The target is an AlpA family phage regulatory protein from Alcaligenaceae.

Target sequence: MTAHNAAYVATTQRKPRAPISPLPETGFARLPIVAPAAGVAGSTIWLWVRKGKFPRPVKVSERVTAWRVEDVREWMVNPQAWQAANVRGAQ

Starting nanobody, numbered sequentially along its chain: QVQLVESGGGLVRTGGSLRLSCAASGSILSDYNVKWYRQAPGLQREWIATIYVNGLIIYASSVEGRFTGSRENEETVYLYLNNLEPEDTAVYYCEVRHPRTYESYWGQGTQVTVSS

Folding the sequences together gives this model.
Amino acid sequence: MTAHNAAYVATTQRKPRAPISPLPETGFARLPIVAPAAGVAGSTIWLWVRKGKFPRPVKVSERVTAWRVEDVREWMVNPQAWQAANVRGAQ
Amino acid sequence: QVQLVESGGGLVRTGGSLRLSCAASGSILSDYNVKWYRQAPGLQREWIATIYVNGLIIYASSVEGRFTGSRENEETVYLYLNNLEPEDTAVYYCEVRHPRTYESYWGQGTQVTVSS
């Protein structure tokens, strides 16, 4: 990688944002990160969770509810397919 | 206690193929979603595929078209890795997660090494 021209081209052509910027690198993301990543308001995230349209969060501690980053990333690939695959009763 | 074992990893050349398996004790896989992840040294773990109880499969874009999941039976799920590249070098893990309770179990991982 070169500092200017080649580095810029490589960054622009490849994955310049290797991680998804609004999500943390590991573990968990709370609603202020998750809602913008999904492109909706926080109240919509909760509506979606209640309706089975979005992954459920976990209690990280007594006072902290958060989503596993990997679950959010999975949903983001294809929200409609995700919803079809996660219909309650699909056991 | 559920026991999960990944297997099928190994050394393979660029363009090669491998079949990974995730095997669980008992017949629990019929009730659990099976999720595949990989992690290269120094990088964060990457979700790559989920094989749902209903048979639907969702893939991360980084592997779609090259990797294929299948549910063999109540004890075993496969992940076929095709057209492997050095960037696919990682430890591959499976997680089984109950779709209702979200209880999950992880295997110990199987190493995949792709040489140029």
């Amino acid at each position: 990688m070169t500092a200017h021209n080649a580095a810029y081209v490589a960054t622009t052509q490849r994955k310049p944002r290797a991680p998804i910027s609004p999500l943390p690198e590991t573990g968990f993301a709370r609603l202020p990160i998750v809602a913008p990543a999904a492109g909706v308001a926080g109240s919509t995230i909760w509506l979606w969770v209640r309706k089975g349209k979005f992954p459920r969060p976990v209690k990280v501690s007594e006072r902290v509810t958060a989503w596993r980053v990997e679950d959010v990333r999975e949903w983001m690939v294809n929200p409609q397919a995700w919803q079809a695959a996660n219909v309650r009763g699909a056991q | 206690q559920v026991q999960l074992v990944e297997s099928g990893g190994g050394l393979v050349r660029t363009g090669g193929s491998l079949r990974l398996s995730c095997a669980a004790s008992g017949s629990i896989l019929s009730d659990y979603n099976v999720k595949w992840y990989r992690q290269a040294p120094g990088l964060q773990r990457e979700w790559i595929a989920t094989i749902y109880v209903n048979g639907l499969i969702i893939y991360a874009s980084s592997v779609e078209g090259r990797f294929t999941g299948s549910r063999e039976n109540e004890e075993t799920v496969y992940l076929y890795l095709n057209n492997l590249e050095p960037e696919d070098t990682a430890v591959y893990y499976c997680e089984v997660r109950h779709p209702r309770t979200y209880e999950s179990y992880w295997g110990q991982g199987t190493q995949v090494t792709v040489s140029s």

All structures and binding effects described here are computed estimates that only experiments could confirm.

## Step 1: V53L/I58H

V53L/I58H, in the binder's CDR2 loop, ranks lower than the starting design and is dropped. Ile58 rests against Val77, Ala81 and Trp82, a hydrophobic patch on the target's helices, whereas His58 only grazes that area. The more polar histidine probably suits it less well. Binder position 53 also loses a faint contact with target Gln91, so the cost may be shared.

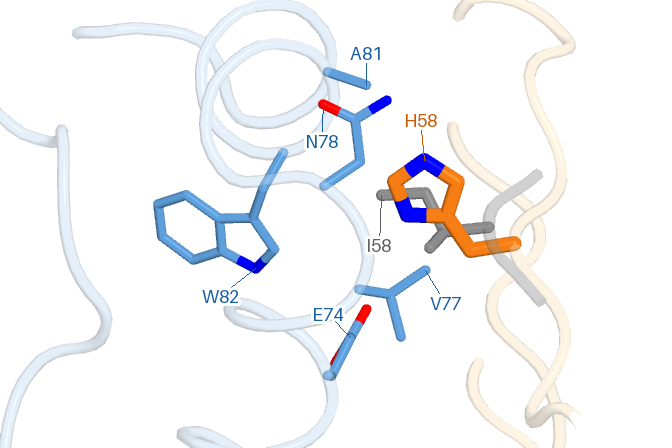
I58H near target Val77, Ala81 and Trp82, with the old side chain in gray, the new one in orange and target residues in blue. These views use one predicted model apiece and draw its polar contacts as dashes; only those that persist from model to model count as bonds in the text.

## Step 2: Y59W/Y102D

Predicted affinity rises with Y59W/Y102D, and both changes are carried forward. In CDR3, Tyr102 lies against target Arg56 and hydrogen-bonds to its backbone; Asp102 instead forms a salt bridge with its positive side chain. In CDR2, position 59 only brushes target Val77 with either ring. The new charge pair is therefore the likelier source of the gain, which comes despite a lost contact between binder Gln44 and target Glu25.

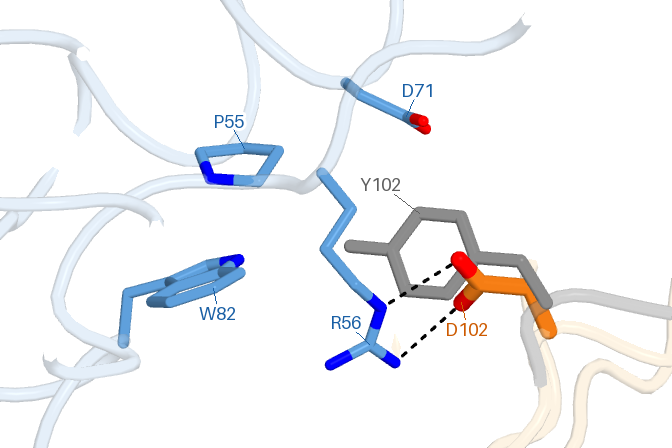
Y102D with target Pro55, Arg56, Asp71 and Trp82.

## Step 3: Y52F/L56F/D102L

Y52F/L56F/D102L is predicted to be strongly deleterious relative to the best design so far and is discarded. The variant cannot be placed reliably on the target, so only the old contacts offer clues. Phe52 lacks the hydroxyl with which Tyr52 can hydrogen-bond to target Glu74, and Leu102 cannot form a salt bridge with target Arg56. Binder position 56, previously against target Ala81, also grows bulkier. Any of these could contribute.

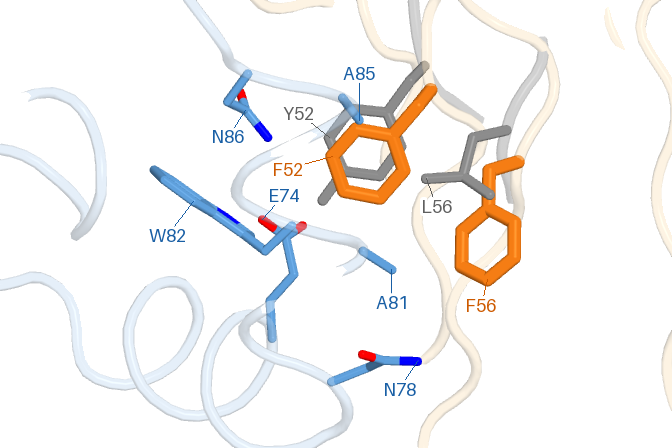
Y52F/L56F with target Glu74, Ala81, Ala85 and Asn86.

## Step 4: T50R/Y52W/P99R

T50R/Y52W/P99R ranks higher and becomes the best design so far. In CDR2, Arg50 replaces threonine's hydrogen bond to target Glu74 with a salt bridge. Trp52 gives up tyrosine's bond to that glutamate, but hydrogen-bonds to target Asn86 and extends its packing beyond Ala85 and Asn86 to Trp82 and Gly89. This looks like a useful division of labour, with a cation serving the acid and a broad ring covering the helical surface.

In CDR3, Arg99 keeps proline's backbone hydrogen bond to target Arg56. Elsewhere, binder Lys35 gains a salt bridge to target Asp71, while binder Trp47, Asn54 and Leu56 lose some packing. No single change can take the credit.

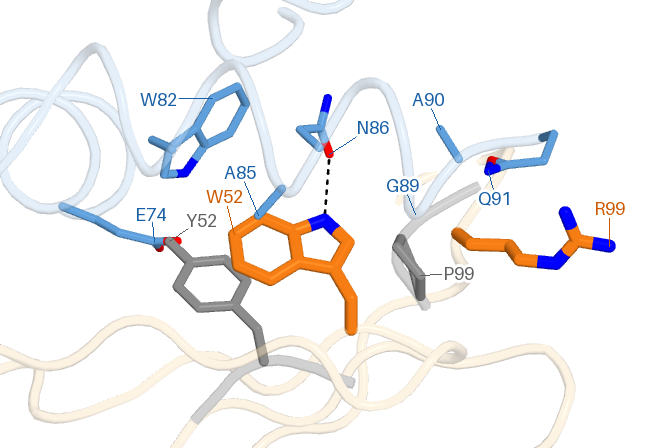
Y52W/P99R with target Glu74, Trp82, Ala85, Asn86 and Gly89.

## Step 5: L56A/I58L

The CDR2 pair L56A/I58L is expected to enhance affinity, and both changes are kept. Ala56 still meets target Ala85 but no longer reaches Arg88, and Leu58 stays on target Trp82 while leaving Ala81. Reduced packing does not itself explain a gain. However, hydrogen bonds appear from binder Trp47 to target Glu74 and from binder Arg99 to the backbone of target Gly89, so the reshaped loop may let the nanobody settle more favorably.

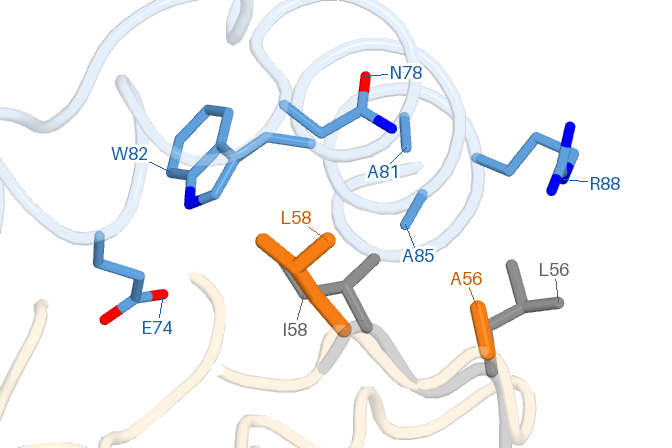
L56A/I58L with target Ala81, Trp82, Ala85 and Arg88.

## Step 6: N54L/W59F

With N54L/W59F, predicted affinity falls sharply, and the best design so far stands. Binder Asn54 skims target Ala85, Arg88 and Gly89. Leu54 instead lies against target Glu74 and Trp82, with a backbone hydrogen bond to Glu74, because the nanobody now sits differently. Phe59 has no stable contact. New contacts at one residue can mislead when they come with a different overall arrangement.

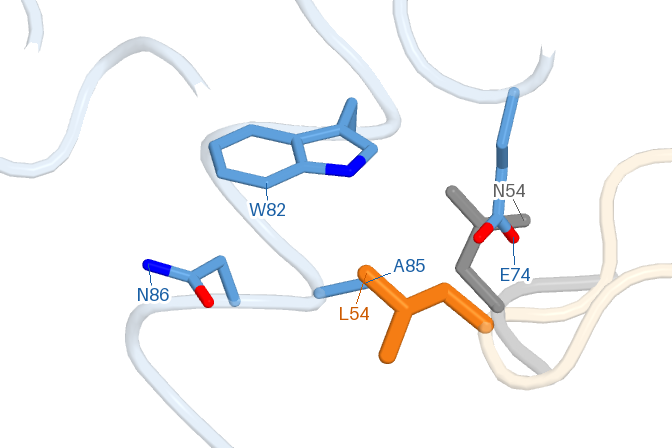
N54L with target Glu74, Trp82, Ala85 and Asn86, the old binder superposed on the new pose.

## Step 7: W52Y/L58M/D102Y

W52Y/L58M/D102Y ranks far lower and is set aside. No dependable model of the complex emerges. Two changes restore starting tyrosines, removing the indole that contacts target Trp82 and Asn86 and the charge that pairs with target Arg56. The third puts flexible methionine where Leu58 meets target Trp82. The result fits a role for binder Trp52 and Asp102 in the earlier gains, without isolating either.

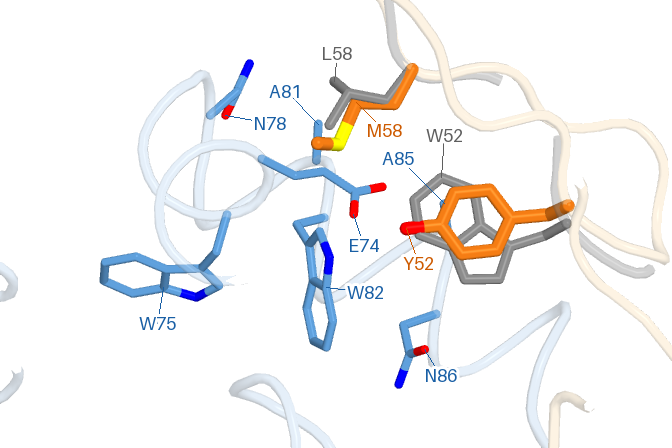
W52Y/L58M with target Glu74, Trp82, Ala85 and Asn86.

## Step 8: K35I/L58V

K35I/L58V is expected to reduce affinity and is not kept. Lys35, in CDR1, forms salt bridges with target Asp71 and Glu74, while uncharged Ile35 finds no lasting partner. The shorter Val58 contacts target Ala81 in place of Trp82, and binder Trp47 loses its hydrogen bond to target Glu74. Withdrawing a positive charge from this acidic patch is a plausible cause, though the shifted packing may matter too.

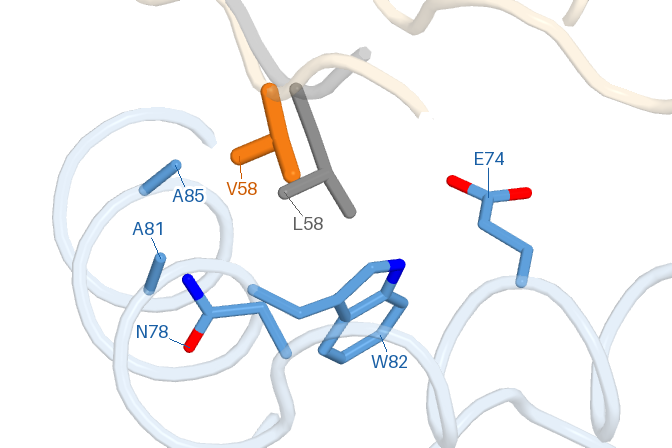
L58V with target Ala81, Trp82 and Ala85.

## Step 9: A56P/R99H

A56P/R99H is predicted to be roughly neutral, so the best design so far is unchanged. Pro56 keeps the contact with target Ala85 and adds Gly89, which binder Trp52 and Asn54 now also engage. His99 retains the backbone hydrogen bond to target Arg56, while its other bond moves from the backbone of target Gly89 to that of Ala90. Binder Gln44 leaves target Thr26. These contacts seem able to rearrange at little net cost.

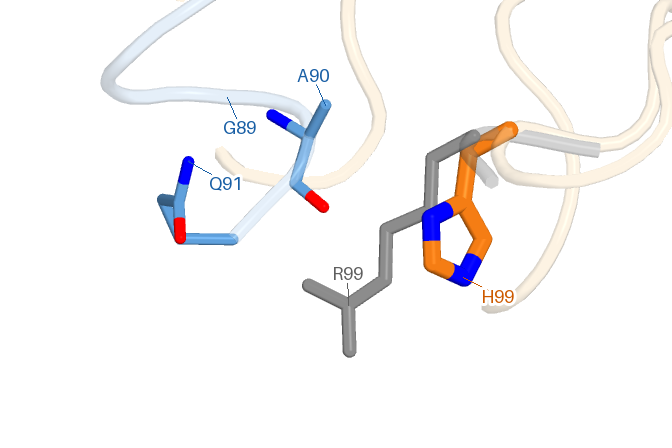
R99H with target Gly89, Ala90 and Gln91.

## Step 10: R97K/R99L/D102T

Predicted affinity falls steeply with the CDR3 changes R97K/R99L/D102T, and none is retained. Lys97 loses arginine's salt bridge to target Asp71 yet stays near the like charge of target Arg68, showing that conserving charge need not conserve a contact. Leu99 loses the hydrogen bonds to target Arg56 and Gly89. Thr102 exchanges the salt bridge with target Arg56 for a glancing contact with target Val58. Together, these losses probably loosen much of the loop.

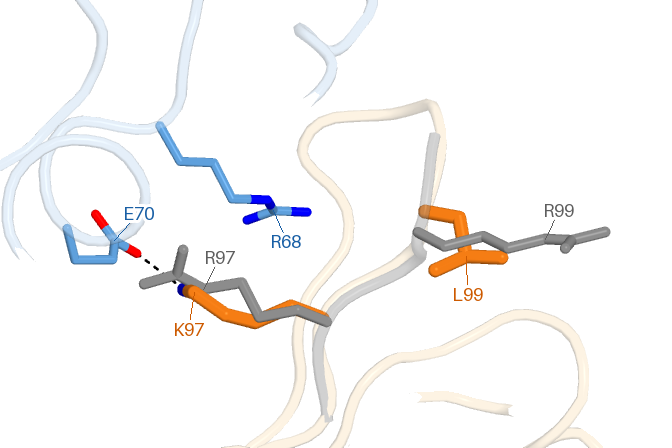
R97K/R99L with target Arg68 and Glu70, the old binder superposed on the new pose.

## Step 11: N33G/L58F/R97K

N33G/L58F/R97K ranks far lower than the best design so far and is dropped. Its placement is too uncertain to read new contacts. Phe58 may be too large for leucine's place against target Trp82, and Lys97 may again miss target Asp71. Asn33, in CDR1, has no persistent contact to lose, although glycine could make its loop more flexible.

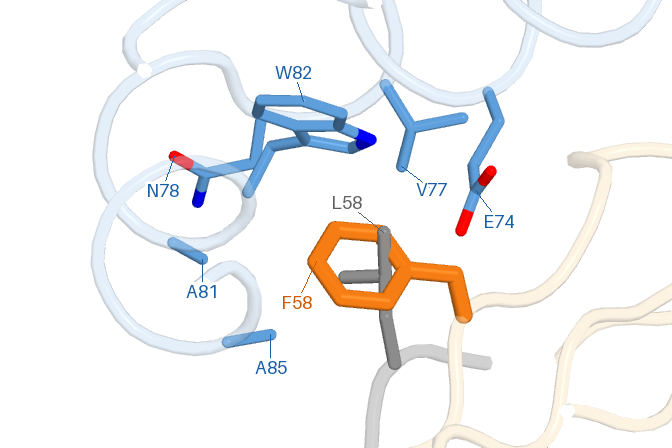
L58F with target Val77, Ala81 and Trp82.

## Step 12: R50Y/W52F/A56M

R50Y/W52F/A56M is expected to reduce affinity greatly and is discarded. With no trustworthy bound arrangement, the explanation rests on chemistry. Tyr50 cannot replace arginine's salt bridge to target Glu74, and Phe52 has a smaller ring than tryptophan and no donor for target Asn86. Met56 also adds bulk where alanine meets target Ala85.

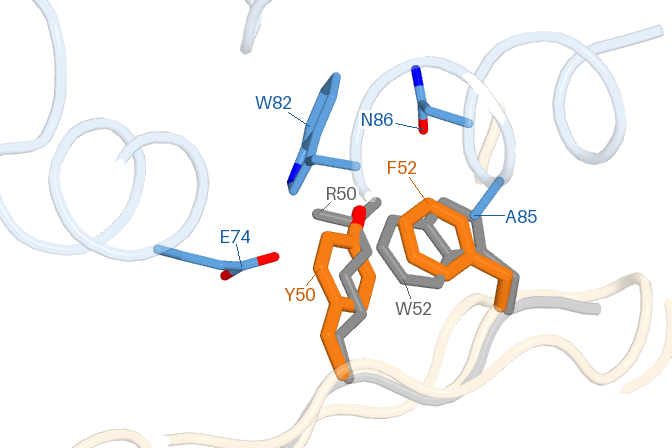
R50Y/W52F with target Glu74, Trp82, Ala85 and Asn86, the variant superposed on the earlier design's pose.

## Step 13: N54I/R100I

N54I/R100I is predicted to be deleterious and is left behind. In CDR2, Ile54 sits against target Arg88 and Gly89, which asparagine only skims. In CDR3, Ile100 preserves arginine's backbone hydrogen bond to target Arg56. The contacts do not explain the decline.

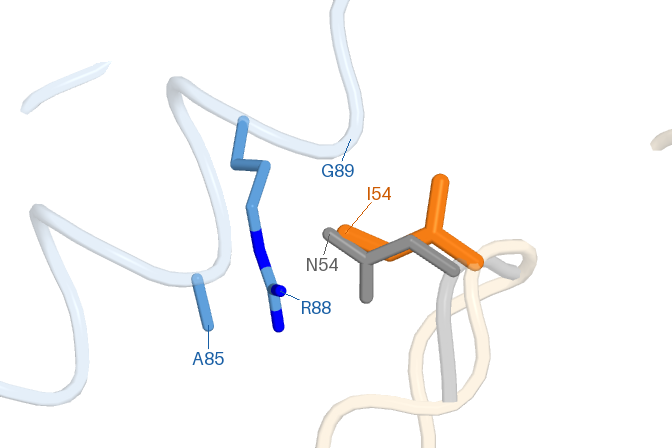
N54I with target Ala85, Arg88 and Gly89.

## Step 14: R50W/A56I/D102L

R50W/A56I/D102L brings a large fall in predicted affinity and is not adopted. The variant has no well-defined position on the target. Hydrophobic side chains replace the binder's charged partners for target Glu74 and Arg56, and branched isoleucine replaces alanine beside target Ala85. Losing salt bridges in both CDR2 and CDR3 is the simplest interpretation.

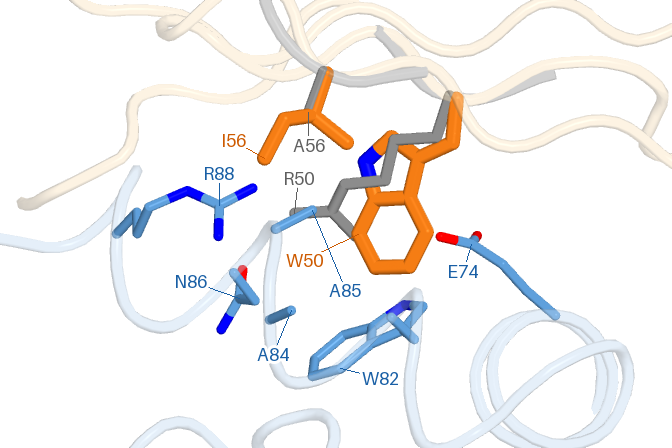
R50W/A56I with target Glu74, Trp82, Ala85 and Arg88, the variant superposed on the earlier design's pose.

## Step 15: N54E/R99S

N54E/R99S ranks about level with the best design so far and does not replace it. Glu54 lies against target Arg88, but forms no salt bridge despite their opposite charges. Ser99 loses the bond to target Gly89 while keeping the backbone hydrogen bond to target Arg56. As in step 9, the arginine side chain at binder position 99 appears replaceable.

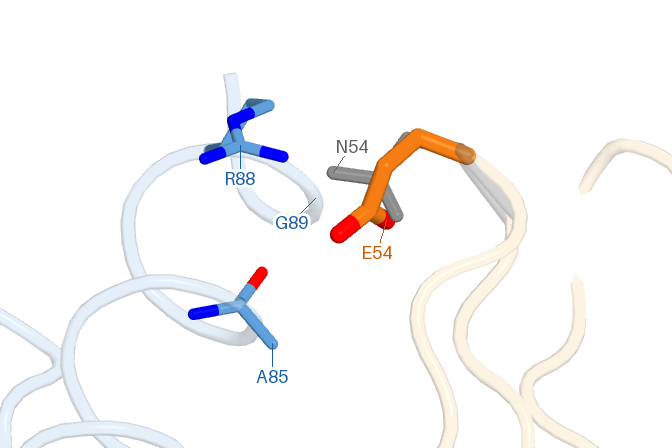
N54E with target Ala85, Arg88 and Gly89.

## Step 16: L58Y/D102G

L58Y/D102G is predicted to be highly deleterious and is rejected. The complex cannot be modelled with confidence. Gly102 has no side chain to pair with target Arg56, and Tyr58 brings a large ring with a polar tip to leucine's place on target Trp82. Both resemble earlier unfavorable changes, but their effects cannot be separated.

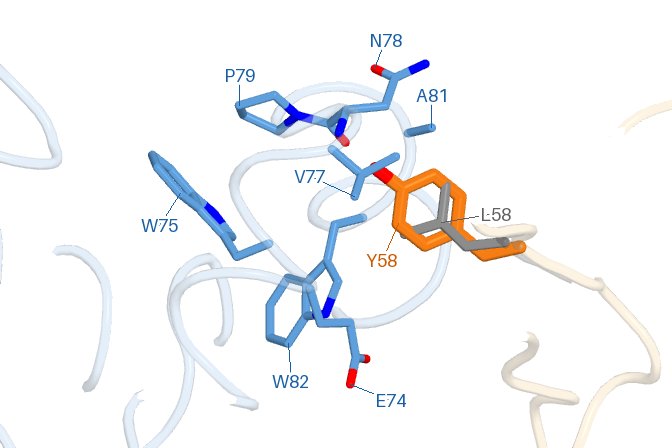
L58Y with target Val77, Ala81 and Trp82, the variant superposed on the earlier design's pose.

## The resulting design

The best design overall comes from step 5 and carries T50R/Y52W/L56A/I58L/Y59W/P99R/Y102D. It ranks far higher than the start, and its interface is predicted with moderate confidence.

Final sequence: QVQLVESGGGLVRTGGSLRLSCAASGSILSDYNVKWYRQAPGLQREWIARIWVNGAILWASSVEGRFTGSRENEETVYLYLNNLEPEDTAVYYCEVRHRRTDESYWGQGTQVTVSS

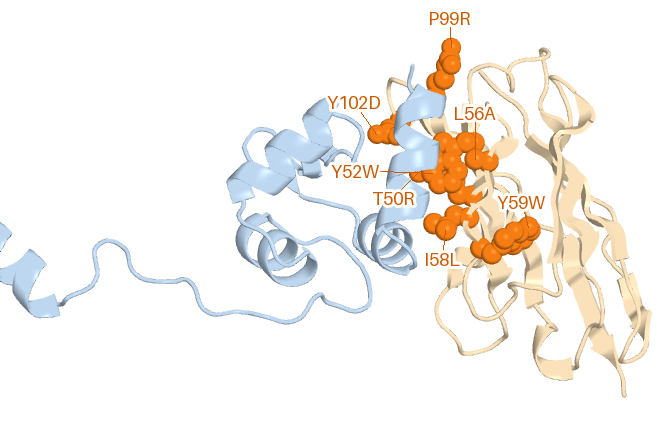
The whole final complex, with the target in pale blue, the binder in pale orange and side chains that differ from the start as orange spheres.

## What the predictions favor

Every step combines changes, so preferences at single positions are inferences. The clearest is for complementary charge. The predictions favor binder Lys35, Arg50 and Arg97 facing target Asp71 and Glu74, and binder Asp102 facing target Arg56. The framework adds a salt bridge from Arg45 to target Glu70, and hydrogen bonds from Gln44 and Trp47 to target Glu25 and Glu74, respectively.

Against target Trp82, Ala85 and Asn86, the predictions favor tryptophan at binder position 52, a compact residue such as alanine or proline at 56, and leucine at 58. Binder positions 99 and 100 make backbone hydrogen bonds to target Arg56, and histidine or serine appears tolerated at 99, where each preserves that bond.

The predictions argue against removing the binder's salt-bridging charges, swapping its Arg97 for lysine, or shrinking its Trp52. They also disfavor designs with an aromatic residue, methionine or valine at binder position 58, or with leucine or isoleucine at 54, even where these add local contacts.